Editing a minibinder against a Chloroflexota growth inhibitor

The binder covers a mixed surface on a growth inhibitor from unclassified Chloroflexota: strands bearing leucines and charged side chains, flanked by one largely polar loop and another that carries a tyrosine. All structures and binding effects here are computed, and none has been tested by experiment.

Target sequence: MIGFNRGDVILINFVFSDESGIKLRPAIVVSSDDYHQGRNESVILAVTSRIDRLLIGDHVMADWKEAGLLYPSVATGIIRTINQDMIDRKLGTISSADMRAIDSNLHIMLNLS

Starting binder: QKRYTEEEKEMLSFFEEMADRFSNRDRDLLYYFSQLIDMIENGAFGDIALEAYEEAKEKYGYQ

Modelled complex:
Amino acid sequence: MIGFNRGDVILINFVFSDESGIKLRPAIVVSSDDYHQGRNESVILAVTSRIDRLLIGDHVMADWKEAGLLYPSVATGIIRTINQDMIDRKLGTISSADMRAIDSNLHIMLNLS
Amino acid sequence: QKRYTEEEKEMLSFFEEMADRFSNRDRDLLYYFSQLIDMIENGAFGDIALEAYEEAKEKYGYQ
Repeated sequence: MIGFNRGDVILINFVFSDESGIKLRPAIVVSSDDYHQGRNESVILAVTSRIDRLLIGDHVMADWKEAGLLYPSVATGIIRTINQDMIDRKLGTISSADMRAIDSNLHIMLNLS
Repeated sequence: QKRYTEEEKEMLSFFEEMADRFSNRDRDLLYYFSQLIDMIENGAFGDIALEAYEEAKEKYGYQ
């Protein structure tokens, strides 16, 4: 069970970034399954529990609990590329409704048609 | 320029200690404490983090 798919909710292990401690932070894979062929990277949106301060690109998740998150959460417009070796494990998969909202936000924040 | 209250500093210190303690022993607790740290760092902690701090201190804390 090594592959990750678009829509997966994952925990990212920041061991390499701090060395002073290990933290696990949730993220949502937004890179396509085709993108993952032939590389070890994924593109993700950072997830936060700060639901009361929304910026362009942020989506308050409707089905956060079903996706495996511990608290009401926002799929932020903060896009990052990570190495898949940083992934601790999969928590779940976002609902279709949440994915459609995230897709709409990606179009808006990146100025795509 | 985030500045923490003394209570927030106390909670962060404890949650970071718990995250370190469980990092190779219980990955679910590592996630749990990581989320509490994130909640305080993002200013969203409210009563949830405070209640979790008191409960975790009772369950895992040193006296």

The 63-residue binder makes contact mainly through its second helix. Each step edits the reference, the best design so far, and edited residues are always the binder's. Edits come in groups, so their individual effects can only be inferred.

1. Ala19→Val, Arg27→Val and Ile48→Val span all three helices. Ala19 grazes target Ile22, Arg27 forms a salt bridge with target Asp88, and Ile48 rests against target Tyr71. Predicted binding is much weaker, and the starting design remains the reference. No reliable complex emerges, but valine cannot form the salt bridge, a plausible cost.

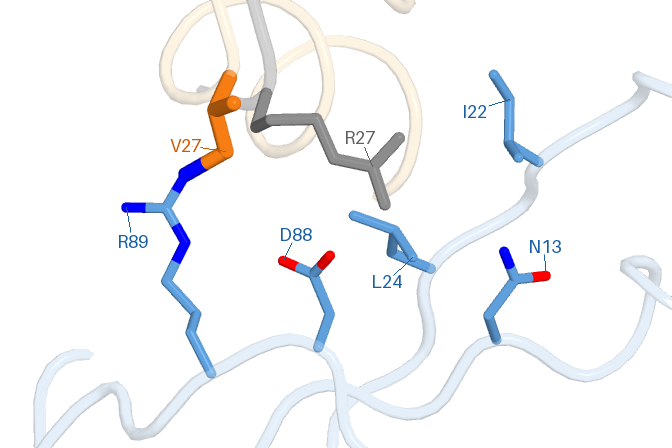
Arg27→Val near target Asp88 and Arg89, with the old side chain gray, the new one orange and target residues blue. Only one of the repeated predictions is pictured each time, with dashes for its possible hydrogen bonds; the text goes by what most predictions agree on, which may be fewer bonds.

2. Arg27→Lys alters the partner of target Asp88, while Ser34→Arg replaces a residue that nestles against target Lys23 and Leu24 and hydrogen-bonds to the latter's backbone. Predicted affinity decreases sharply, leaving the placement uncertain. Lysine keeps the charge but not arginine's geometry, and a long cation may fit poorly in serine's space.

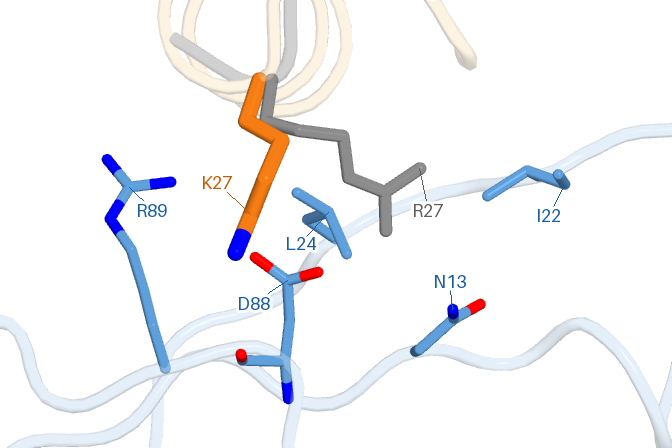
Arg27→Lys overlaid on the reference pose, beside target Leu24, Asp88 and Arg89.

3. Tyr31→Trp enlarges a ring lying on target Leu11, Leu70 and Leu91, and Asp38→Thr changes a residue just reaching target Thr48 and Ser49. The pair comes out far behind in the prediction, without a dependable pose. Tryptophan may be too bulky for the leucine patch.

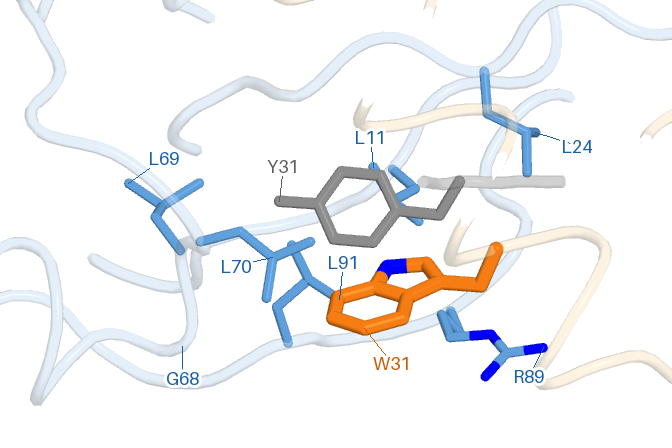
Tyr31→Trp among target Leu11, Leu70 and Leu91.

4. Ile37→Val trims a contact with target Lys23, and Glu41→Lys reverses a charge paired with target Arg25. Predicted binding is weaker, and the binder cannot be placed with confidence. Repulsion from Arg25 is one likely cause.

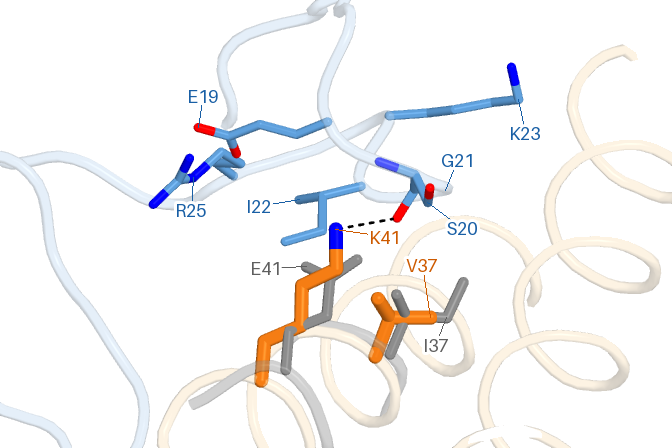
Ile37→Val and Glu41→Lys near target Lys23 and Arg25.

5. Ser23→Lys, in the first helix, joins the loop edits Ala44→Ser and Phe45→Gln. Ser23 touches target Ile22, Ala44 touches target Arg50, and Phe45 has no lasting partner. Predicted affinity increases, and all three edits enter the reference. Binder Lys23 only skims Ile22, Ser44 stays against Arg50, and Gln45 hydrogen-bonds to the backbone of target Ser49. Polar side chains probably suit this target loop's available backbone groups.

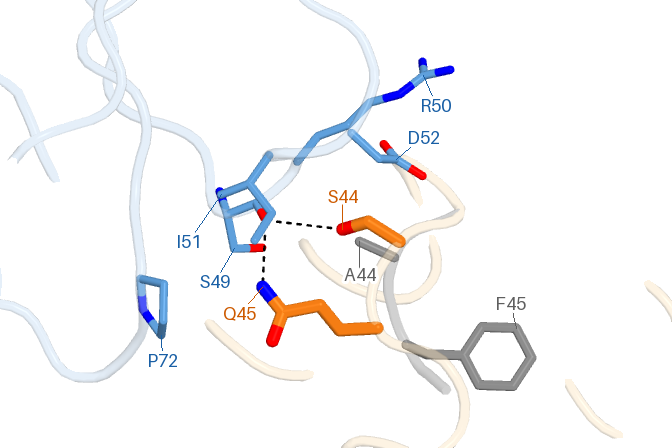
Ala44→Ser and Phe45→Gln beside target Ser49, Arg50 and Pro72.

6. Ala19→Lys and Asp20→Phe lie in the first helix, where Ala19 brushes target Ile22 and Asp20 makes no consistent contact. The variant is predicted to bind far more weakly and has no trustworthy pose. Such marginal contacts do not explain the loss.

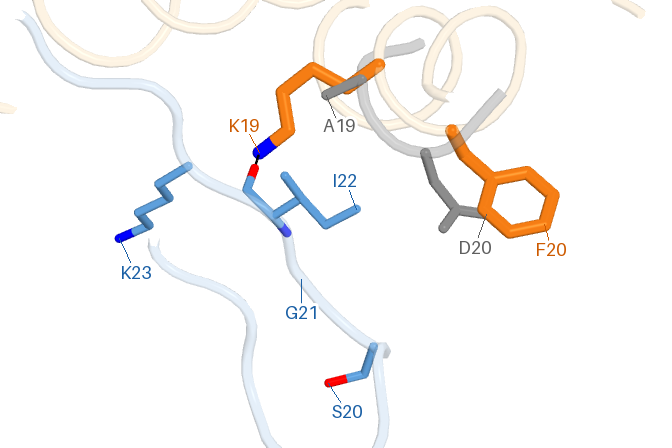
Ala19→Lys and Asp20→Phe near target Ile22 and Lys23.

7. Arg27→Tyr and Ser44→Tyr put rings in place of the salt bridge to target Asp88 and a small contact with target Arg50. This comes out behind in the prediction. Tyr27 lies against target Leu11 and Leu24 and hydrogen-bonds to Asp88 and Arg89, while Tyr44 covers target Ser49 and Arg50. However, binder Asp28 loses its salt bridge to Arg89, and binder Ser34 and Asn42 lose hydrogen bonds. The added packing apparently cannot repay these losses.

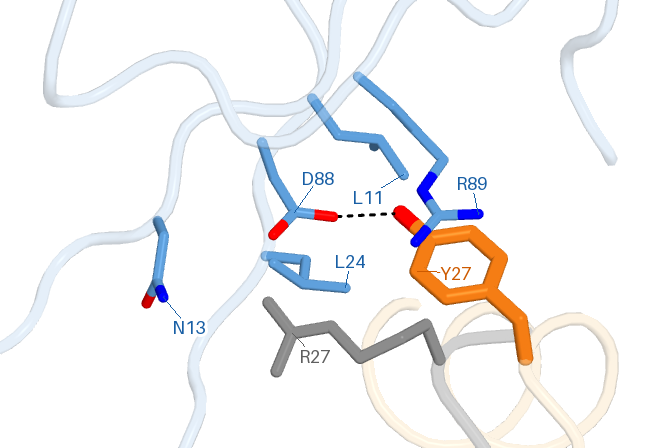
Arg27→Tyr among target Leu11, Leu24, Asp88 and Arg89.

8. Ala19→Phe enlarges the residue skirting target Ile22, and Gln35→Trp replaces one lying on target Pro26 and Leu70. Predicted affinity decreases. Phe19 still hardly reaches Ile22, while Trp35 spreads over target Pro26, Val47, Thr48, Ser49 and Tyr71. Binder Leu30 leaves Ile22, hinting at a shifted helix, but the contacts give no clear cause.

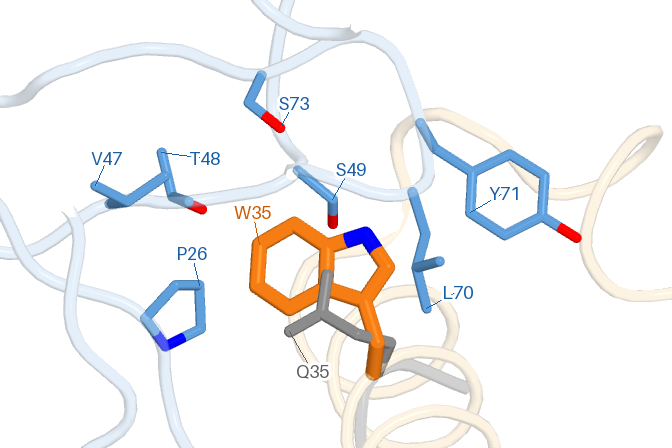
Gln35→Trp beside target Pro26, Val47, Thr48 and Tyr71.

9. Tyr31→Arg, Ile37→Glu and Asp38→Asn all fall in the second helix. Tyr31 covers the target's leucine patch, Ile37 grazes target Lys23, and Asp38 leans on target Arg25. The variant is predicted to bind more weakly. Arg31 and Glu37 form salt bridges with target Asp88 and Lys23, respectively, and Asn38 hydrogen-bonds to target Arg25 and Tyr71. Yet Arg31 abandons target Leu70 and Leu91 and approaches the positive Arg89, which may outweigh those gains.

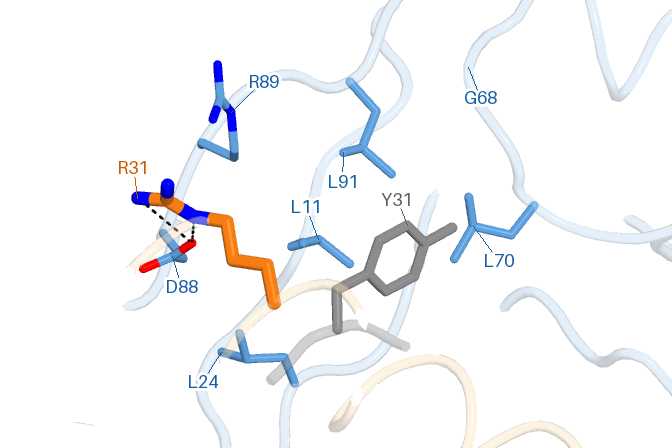
Tyr31→Arg near target Leu11, Asp88 and Arg89.

10. Ala19→Gly removes a methyl at the edge of target Ile22, and Ala52→Glu lengthens a third-helix residue with no regular target contact. Predicted binding is much stronger, so both edits are carried forward. Gly19 has no steady partner, whereas Glu52 lies against target Tyr71 and hydrogen-bonds to it. Binder Tyr31 also reaches target Leu24, and binder Asp38 bonds to target Ser49. A carboxylate accepting the tyrosine's hydroxyl hydrogen plausibly helps, although glycine may contribute.

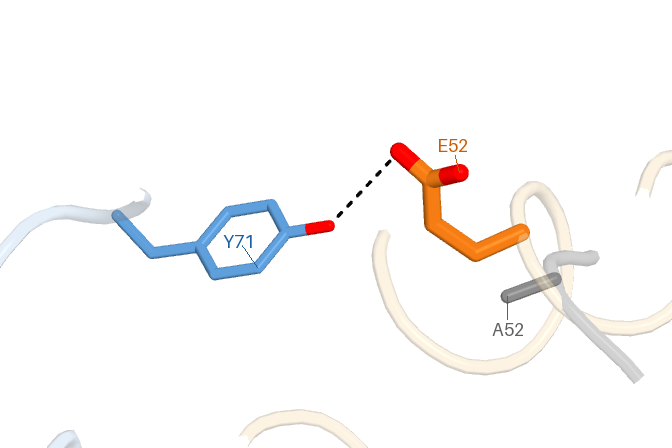
Ala52→Glu beside target Tyr71.

11. Gln35→Asn, Ile37→Thr and Met39→Ile change residues touching the target at Pro26 and Tyr71, at Lys23, and at Tyr71, respectively. The set is predicted to be very damaging. Asn35 and Ile39 still meet Tyr71, but Asn35 misses Pro26 and Thr37 scarcely reaches Lys23. Hydrogen bonds from binder Glu52 to Tyr71 and binder Asn42 to target Ser49 vanish. Shorter side chains probably loosen the fit.

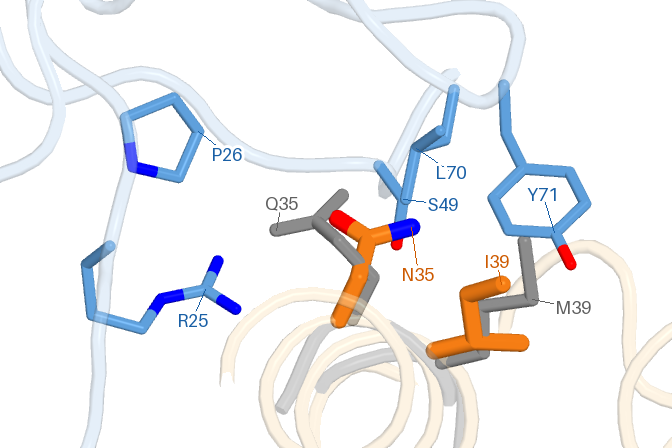
Gln35→Asn and Met39→Ile near target Pro26 and Tyr71.

12. Tyr31→Met, Gln45→Glu and Ile48→Leu affect separate patches. Tyr31 covers the target leucines, Gln45 hydrogen-bonds to the backbone of target Ser49 and Pro72, and Ile48 touches target Tyr71. Predicted affinity falls steeply, and no convincing complex forms. Methionine lacks the broad ring, and glutamate cannot donate hydrogen bonds to backbone carbonyls; either could matter.

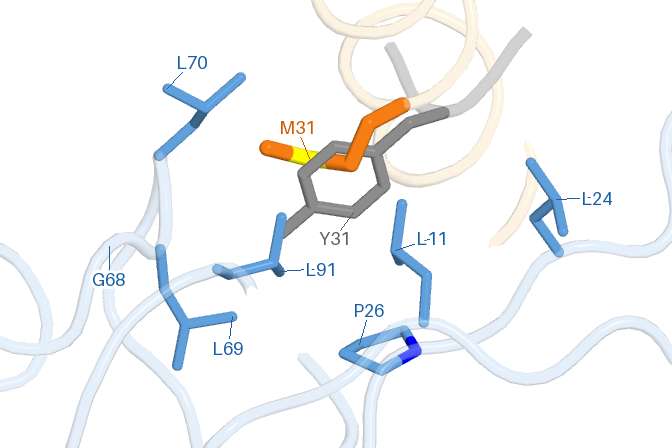
Tyr31→Met among target Leu11, Leu24, Leu70 and Leu91.

13. The edits are Tyr32→Phe, Asp38→Asn and Met39→Phe. Tyr32 skims target Leu70 and Tyr71, Asp38 hydrogen-bonds to target Ser49, and Met39 rests on Tyr71. Predicted binding is much weaker. Phe32 settles on Leu70 and Phe39 on Ser49 and Tyr71, but Asn38 lies against target Arg25 without bonding to Ser49. Binder Tyr31, Gln35 and Leu36 also lose packing. The missing carboxylate or the bulkier residue at 39 may unseat the helix.

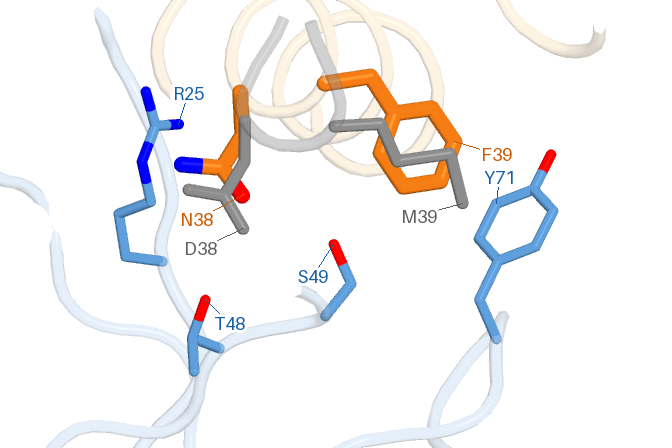
Asp38→Asn and Met39→Phe near target Arg25, Ser49 and Tyr71.

14. Tyr32→Met replaces the ring at the fringe of target Leu70 and Tyr71, and Asp38→Glu extends the acid bonded to target Ser49. The variant is predicted to bind more tightly and becomes the reference. Met32 sits on Leu70, while Glu38 keeps Ser49 and also hydrogen-bonds to target Thr48. Binder Tyr31 gains a bond to the Leu70 backbone, and binder Ser44 to target Asp52. Glutamate's extra reach likely engages the loop's hydroxyls more fully.

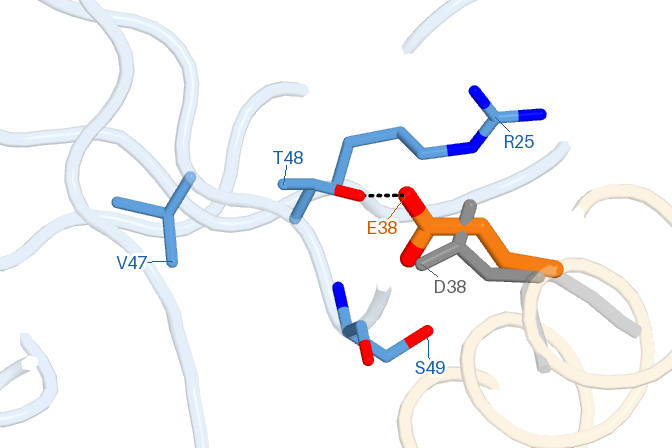
Asp38→Glu beside target Thr48 and Ser49.

15. Glu41→Pro changes a helical residue now barely reaching target Arg25, and Glu52→Ile replaces the hydrogen-bond partner of target Tyr71. The prediction puts this pair far behind, with its position unresolved. Proline tends to disrupt helices, and isoleucine's side chain cannot hydrogen-bond, so both are suspects.

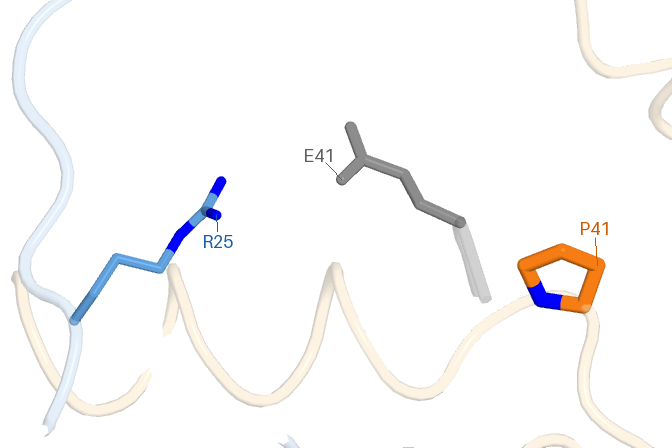
Glu41→Pro overlaid on the reference pose, near target Arg25.

16. Tyr31→Arg, Ser44→Asp and Glu52→Gly replace the ring on the target leucines, a hydroxyl bonded to target Asp52, and the acid holding target Tyr71. Predicted affinity decreases greatly. Arg31 retains much of the leucine contact but sits near target Arg89, Asp44 approaches Asp52, and Gly52 loses Tyr71. Like-charge repulsion and the lost hydrogen bond probably combine.

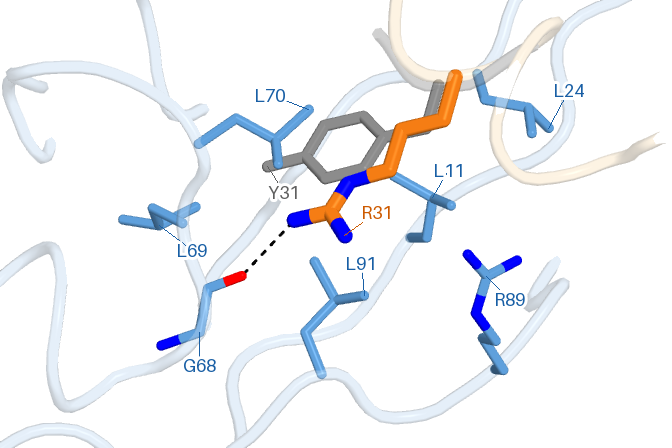
Tyr31→Arg near target Leu11, Leu70, Arg89 and Leu91.

The best design comes from step 14 and is predicted to bind far more tightly than the start, with a confidently modeled interface. It carries Ala19→Gly, Ser23→Lys, Tyr32→Met, Asp38→Glu, Ala44→Ser, Phe45→Gln and Ala52→Glu.

Final binder: QKRYTEEEKEMLSFFEEMGDRFKNRDRDLLYMFSQLIEMIENGSQGDIALEEYEEAKEKYGYQ

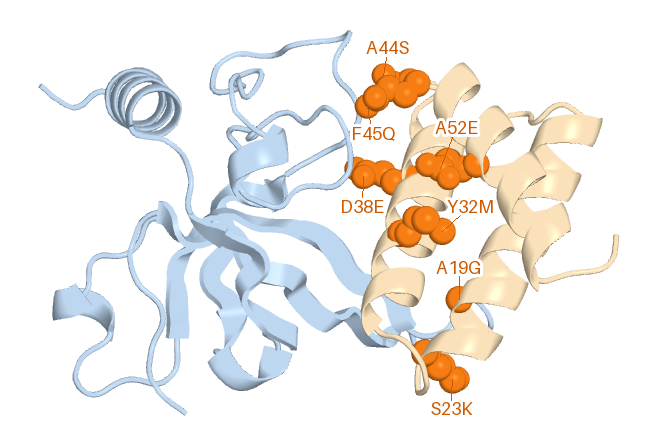
The final complex, with the target pale blue, the binder pale orange and side chains that differ from the start as orange spheres.

The predictions favor a helix with Tyr31 on the target's leucine patch, Met32 on target Leu70, and a small Ser34 against the backbone of target Leu24. Binder Arg27 and Asp28 complement target Asp88 and Arg89. The polar target loop from Thr48 to Asp52 suits hydrogen-bonding side chains: binder Glu38, Asn42, Ser44 and Gln45. Target Tyr71 is best surrounded by binder Gln35, Leu36, Met39 and Ile48, with Glu52 supplying a hydrogen bond.

Though no edit is tested alone, the predictions disfavor replacing binder Tyr31, Arg27 or Glu52, enlarging positions 19 or 34, putting proline in the contact helix, and placing like charges near target Arg25, Asp52 or Arg89. Extra contacts appear worthwhile mainly when the existing salt bridges and packing survive.